Nanobody edits at the surface of a bacterial DUF1573 domain

A phenylalanine ring marks one side of the site studied here, a surface of strands and a short loop on a bacterial DUF1573 domain-containing protein. The binder was a nanobody of 113 residues. All structures and outcomes were computed, and none rested on a binding measurement.

Target sequence: MALLLTTFHCSAIKDTTKEVSQLLLGTNQFDFGQIDKNSKSIATVKIGLYNSGTTPVLILKADTSCKCVKTNFENDEIPPKGTAYLSISIETKELEGPFKKKVYLKTTAKNRVELIKISGNVTD

Starting binder: QVQLQESGGGLVQAGGSLRLSCAASGNTLIIPVMGWYRQAPGKEREFVAAIFVNGNTEYADSVKGRFTISRDNAKNTVYLQMNSLKPEDTAVYYCASGGQQYWGQGTQVTVSS

The predicted pose of the binder on its target:
Amino acid sequence: MALLLTTFHCSAIKDTTKEVSQLLLGTNQFDFGQIDKNSKSIATVKIGLYNSGTTPVLILKADTSCKCVKTNFENDEIPPKGTAYLSISIETKELEGPFKKKVYLKTTAKNRVELIKISGNVTD
Amino acid sequence: QVQLQESGGGLVQAGGSLRLSCAASGNTLIIPVMGWYRQAPGKEREFVAAIFVNGNTEYADSVKGRFTISRDNAKNTVYLQMNSLKPEDTAVYYCASGGQQYWGQGTQVTVSS
Repeated sequence: MALLLTTFHCSAIKDTTKEVSQLLLGTNQFDFGQIDKNSKSIATVKIGLYNSGTTPVLILKADTSCKCVKTNFENDEIPPKGTAYLSISIETKELEGPFKKKVYLKTTAKNRVELIKISGNVTD
Repeated sequence: QVQLQESGGGLVQAGGSLRLSCAASGNTLIIPVMGWYRQAPGKEREFVAAIFVNGNTEYADSVKGRFTISRDNAKNTVYLQMNSLKPEDTAVYYCASGGQQYWGQGTQVTVSS
């Protein structure tokens, strides 16, 4: 008489199932380095946002930690397997010395909010 | 204005190797996905390989095991190591960003038998 052994597969749901998130940022931080504000009143970086999923991702808004930080995106919808670019600009006129600023990017992707950190050092 | 520039193409005998490079100009454009496409005469452009900023790679079945894509994130440069080349690999090879918004001018690869 053979006993049938049944085993329950116990799997924990972890963030590892989300290692390949629907939205992949080219970076979540950028250092502008030294900025001579007599030469540049605005410094800009463009960060690509890749939709690895099978449904569109909508860009809802980008909140900033400072009015000195401006954002612009060419398209508010990123098709499946598509890329859109977020422009982040720092206005340097009223900055002096090292800075660290944050951009909170809100989207319809599974991780809904992305934090992007920007930094640099403004000199006279 | 992003410019992608390929280099490393040329003439090689079957069984040989070539290494292609693709450099993106400027350090203020951060591209999350870079890839290679190729177009043989009289044929449609086809996917070859892609690399993501997280290190993931994808390959066309026809090149798996022979081609290796890699990326130097600091230099914003992508490489395609092509080994065990065959005459059917003869094509113009193009570097492109994910979403295919930015393209290089192409580099010719010719594999003689």

Numbering runs sequentially along each chain, without an antibody scheme. Initially, the binder's CDR1 backbone hydrogen-bonded to target Lys46 and Gly48, CDR2 lay against Leu24, Gly26 and Tyr50, and CDR3 met Thr83 and Tyr85. Every edit was made in the binder, and each design was built on and compared with the current lead, at first the starting sequence.

(1) When isoleucine 30 to serine and phenylalanine 52 to glutamate were introduced, the predicted complex was weaker. Ile30, in CDR1, had rested on target Gly26, Thr27, Phe30 and Ile47, and Phe52, in CDR2, on target Leu24 and Tyr50. The variant could not be placed reliably. Polar side chains may have suited these largely nonpolar patches poorly, although the two edits could not be separated.

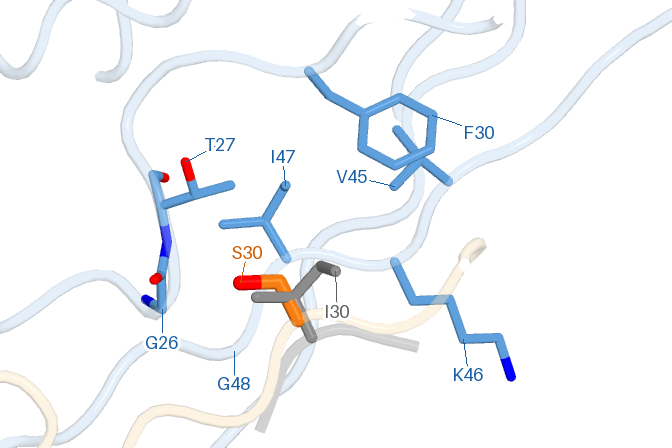
Isoleucine 30 to serine near target Gly26, Thr27, Phe30 and Ile47, with the old side chain gray, the new one orange and target residues blue. Dashes in these pictures mark polar contacts in a single prediction; the text goes by what most predictions agree on, which may be fewer bonds.

(2) With isoleucine 30 to tryptophan and, in CDR3, glycine 98 to arginine, predicted engagement was greatly enhanced, and this design became the current lead. Trp30 kept the backbone bonds to target Lys46 and Gly48 and the packing on Gly26, Thr27 and Phe30, but left Ile47. Arg98 only grazed target Tyr50 and Thr83, where glycine had bonded to Thr83 through its backbone. The binder shifted, bringing its Pro32 onto Gly26 and its Tyr102 into a hydrogen bond with Lys46, while its Val53 and Asn54 loosened from Leu24. Either edit could have contributed.

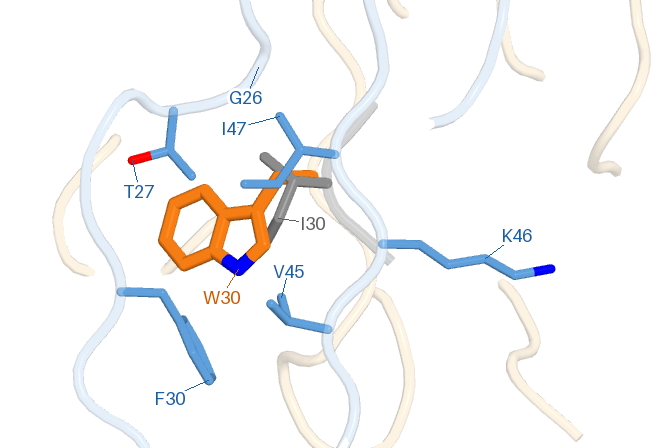
Isoleucine 30 to tryptophan beside target Gly26, Thr27 and Phe30.

(3) For the variant combining tryptophan 30 to isoleucine with proline 32 to valine, predicted binding deteriorated sharply. Ile30 regained target Ile47, while Val32, also in CDR1, kept Gly26, Gly48 and Tyr50 but traded Thr83 for Leu24 and Leu49. Despite gains elsewhere, binder Ile31 left Tyr85, and Gln101 and Tyr102 lost their hydrogen bonds to Thr83 and Lys46. Removing either the aromatic ring or the backbone restraint of proline might have unsettled the loop.

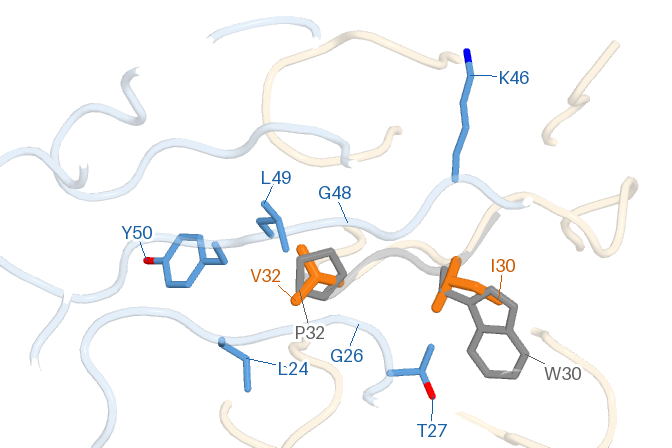
Tryptophan 30 to isoleucine and proline 32 to valine, with target Leu24, Gly26, Gly48 and Tyr50.

(4) Following proline 32 to arginine and asparagine 54 to glutamate, the modelled complex weakened greatly. Pro32 had nestled against target Gly26, Gly48, Tyr50 and Thr83, whereas Asn54, in CDR2, had only brushed Leu24. No dependable pose emerged. A long, charged residue in the proline's place was a plausible cause, but the glutamate could not be excluded.

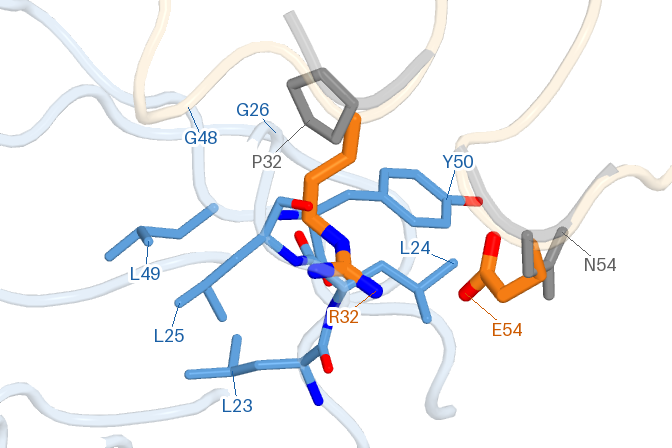
Proline 32 to arginine and asparagine 54 to glutamate, laid onto the earlier pose near target Leu24, Gly26 and Tyr50.

(5) When proline 32 to aspartate was introduced alone, the predicted complex was much weaker, and its arrangement was uncertain. The target's glycines and Tyr50 ring offered little to compensate a carboxylate for lost water. Together with the valine and arginine designs, this suggested a need for proline's compact, rigid, nonpolar ring.

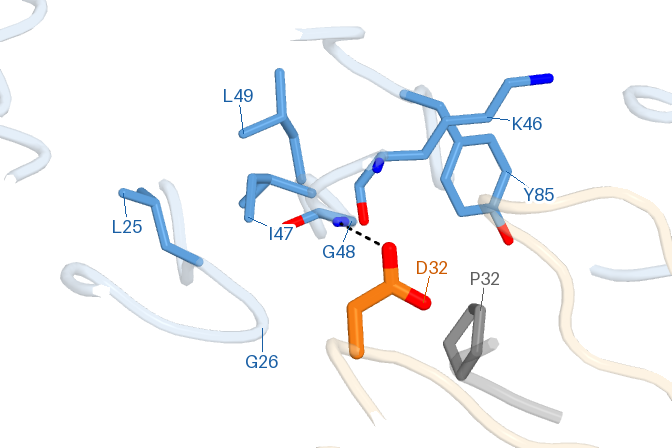
Proline 32 to aspartate near target Gly26, Gly48 and Leu49.

(6) If the binder took on tyrosine 102 to phenylalanine, its engagement was expected to be roughly preserved, and the current lead was retained. This CDR3 residue lost its hydrogen bond to target Lys46 but still lay against Tyr85. The hydroxyl therefore appeared dispensable, perhaps because water could satisfy the lysine equally well.

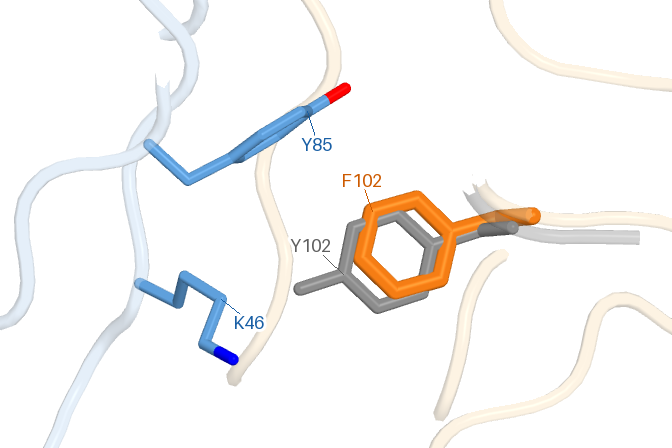
Tyrosine 102 to phenylalanine beside target Lys46 and Tyr85.

(7) For the tryptophan 30 to leucine variant, predicted binding deteriorated. Leu30 kept the existing contacts and added target Ile47, and CDR2 settled onto Leu24, but binder Ile31 left Tyr85. A flat ring may have matched the surface formed by target Gly26, Thr27 and Phe30 better than a branched aliphatic chain did.

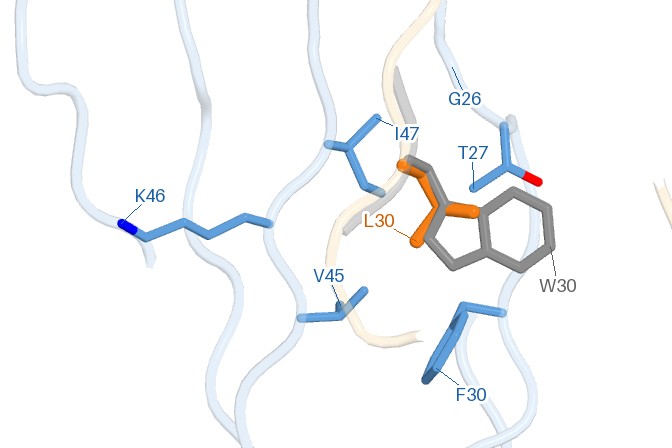
Tryptophan 30 to leucine with target Gly26, Thr27, Phe30 and Ile47.

(8) After tryptophan 30 to tyrosine, the modelled complex stayed about as strong as before, and the current lead stood. Tyr30 preserved the backbone bonds and the packing on target Gly26, Thr27 and Phe30, and also reached Val45. A smaller aromatic group thus seemed able to replace the indole.

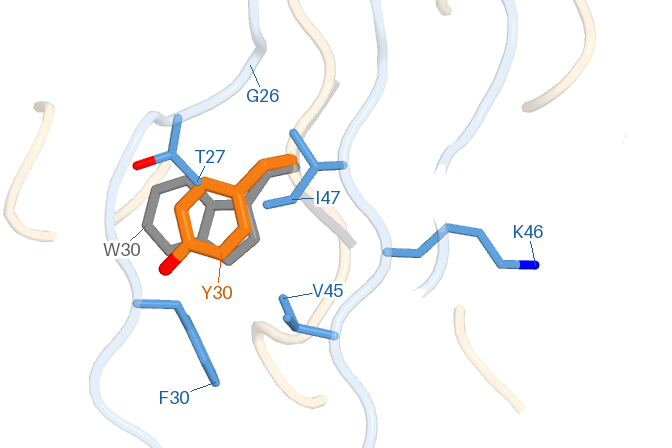
Tryptophan 30 to tyrosine with target Gly26, Thr27, Phe30 and Val45.

(9) When tryptophan 30 to valine and serine 97 to leucine were introduced, the predicted complex was far weaker, with no trustworthy pose. Valine had much less surface to lay against target Phe30, while leucine added bulk in CDR3 where serine had scarcely reached target Tyr85. Either change might have been responsible.

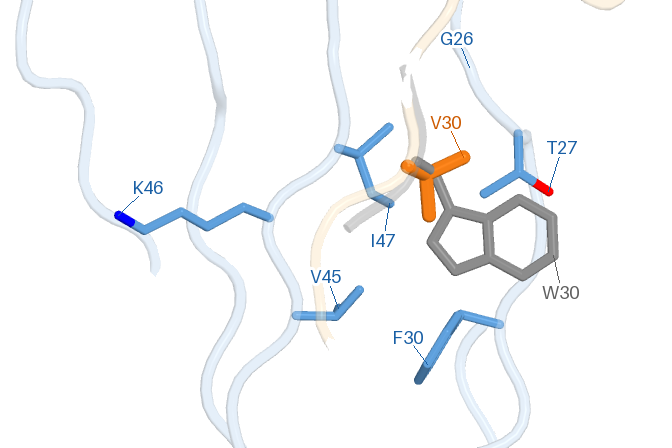
Tryptophan 30 to valine near target Gly26, Thr27 and Phe30.

(10) If the binder took on arginine 98 to aspartate and tyrosine 102 to leucine, its engagement was expected to be impaired. Asp98 formed hydrogen bonds to target Thr83 and, through the backbone, Tyr85, but Leu102 held neither Lys46 nor Tyr85. The binder moved, and its Gln101 lost Thr83 and Tyr85. New contacts, including binder Asn27 on target Phe30 and Gln100 on Tyr85, apparently did not compensate.

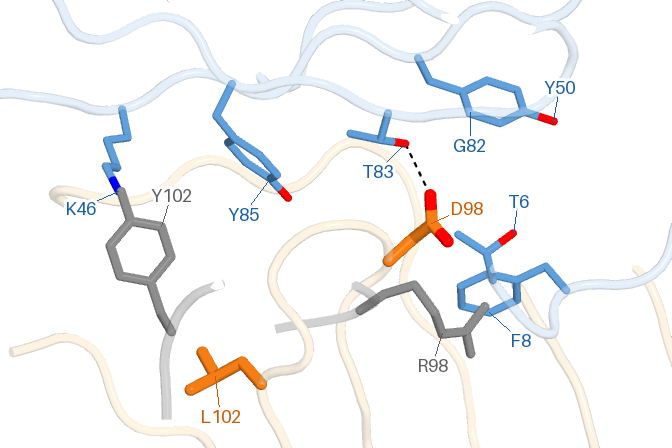
Arginine 98 to aspartate and tyrosine 102 to leucine, with target Lys46, Thr83 and Tyr85.

(11) For the threonine 28 to isoleucine variant, predicted binding deteriorated severely. This CDR1 position kept its backbone bond to target Lys46, so its own contacts did not explain the result. The binder shifted, however, parting its Ile31 from Tyr85 and breaking the bond from its Gln101 to the Thr83 backbone. Threonine's smaller, polar side chain may have helped to seat the loop.

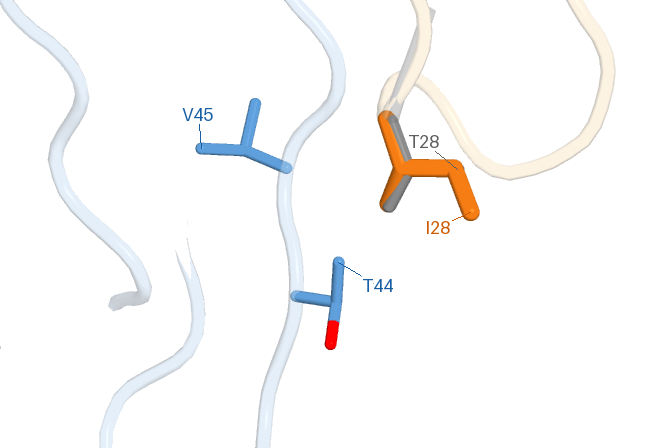
Threonine 28 to isoleucine near target Thr44 and Val45, with the old binder laid onto the new pose.

(12) Owing to tryptophan 30 to phenylalanine, the modelled complex strengthened, and this design became the current lead. The new ring retained target Gly26, Thr27 and Phe30 and added Val45, with the backbone bonds intact. Tyrosine had made the same contacts without a gain, so Val45 alone was no explanation. Possibly the patch preferred a ring with no polar group to bury.

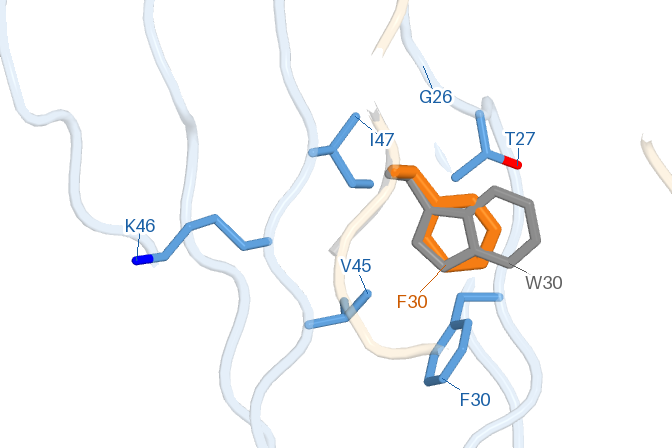
Tryptophan 30 to phenylalanine with target Gly26, Thr27, Phe30 and Val45.

(13) When leucine 29 to serine and phenylalanine 30 to leucine were introduced, the predicted complex was much weaker and could not be positioned with confidence. Leu29 had lain against target Lys46 and Tyr85, a nonpolar contact that serine could hardly supply. Leucine at position 30 had already fared poorly, so the share due to serine remained unknown.

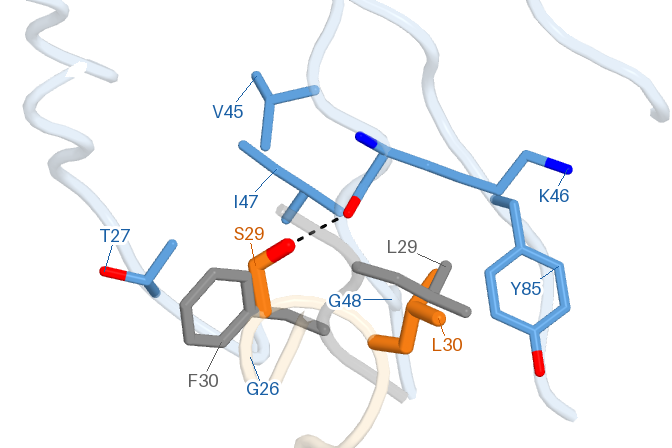
Leucine 29 to serine and phenylalanine 30 to leucine, with target Gly26, Thr27, Lys46 and Tyr85.

(14) If the binder took on arginine 98 to alanine, its engagement was expected to be impaired. Arginine had skimmed target Tyr50 and Thr83, and alanine skimmed only Thr83. So small a difference in contact scarcely accounted for the loss, and arginine's length or charge may have acted indirectly.

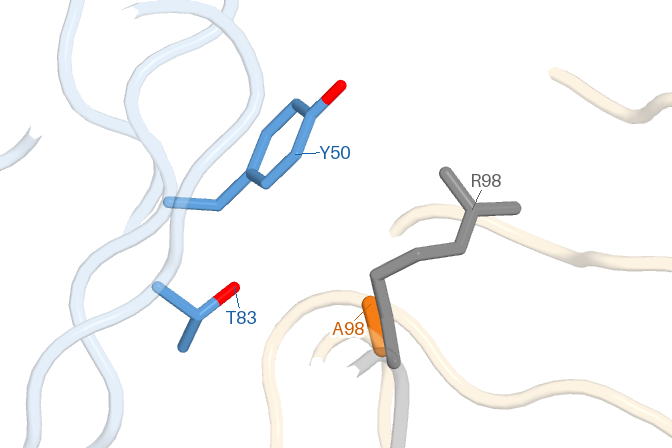
Arginine 98 to alanine near target Tyr50 and Thr83.

(15) For the tyrosine 102 to lysine variant, predicted binding deteriorated. Lys102 found no lasting partner, giving up target Lys46 and Tyr85. The binder shifted and its Gln101 left Tyr85, although its Ser97 gained a hydrogen bond there and CDR1 made new contacts. Since phenylalanine had been tolerated and the leucine design had fared worse, the missing ring was a likely cause, perhaps compounded by repulsion from target Lys46.

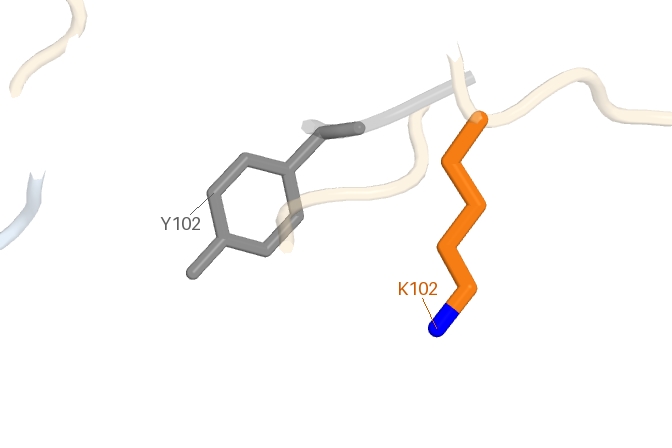
Tyrosine 102 to lysine, with the old binder laid onto the new pose and no target residue close enough to be drawn.

(16) Owing to arginine 98 to asparagine, the modelled complex weakened greatly, and no reliable pose was obtained. Arginine's faint contacts with target Tyr50 and Thr83 again offered little explanation. As with alanine and aspartate, a shorter side chain may have failed to support the arrangement of CDR3.

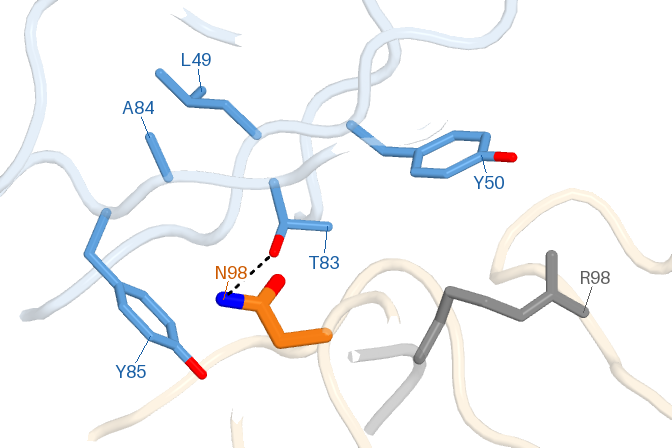
Arginine 98 to asparagine near target Tyr50, Thr83 and Tyr85.

The best design overall was the twelfth, which differed from the start by isoleucine 30 to phenylalanine and glycine 98 to arginine. It was predicted to bind far better than the starting nanobody, with a confidently modelled interface.

Final binder: QVQLQESGGGLVQAGGSLRLSCAASGNTLFIPVMGWYRQAPGKEREFVAAIFVNGNTEYADSVKGRFTISRDNAKNTVYLQMNSLKPEDTAVYYCASRGQQYWGQGTQVTVSS

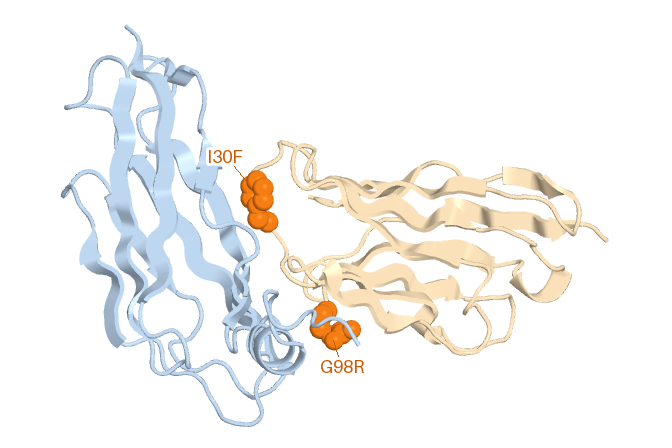
The final complex, with the target pale blue, the binder pale orange and the side chains that differ from the start as orange spheres.

The predictions favored a binder whose CDR1 backbone paired with target Lys46 and Gly48 through positions 28 and 30. Position 30 did best with an aromatic ring, phenylalanine above all, against target Gly26, Thr27, Phe30 and Val45. The models also favored threonine at 28, proline at 32 against the target's glycines and Tyr50, and arginine at 98 despite its sparse contacts. Target Tyr85 was covered by binder Leu29, Ile31, Gln101 and an aromatic residue at 102, whose hydroxyl was optional. Binder Leu29 and Phe52, the latter on target Tyr50, seemed worth keeping, though neither was edited alone. The predictions argued against aliphatic or small residues at 30, isoleucine at 28, charge at 32, short side chains at 98 and loss of the ring at 102.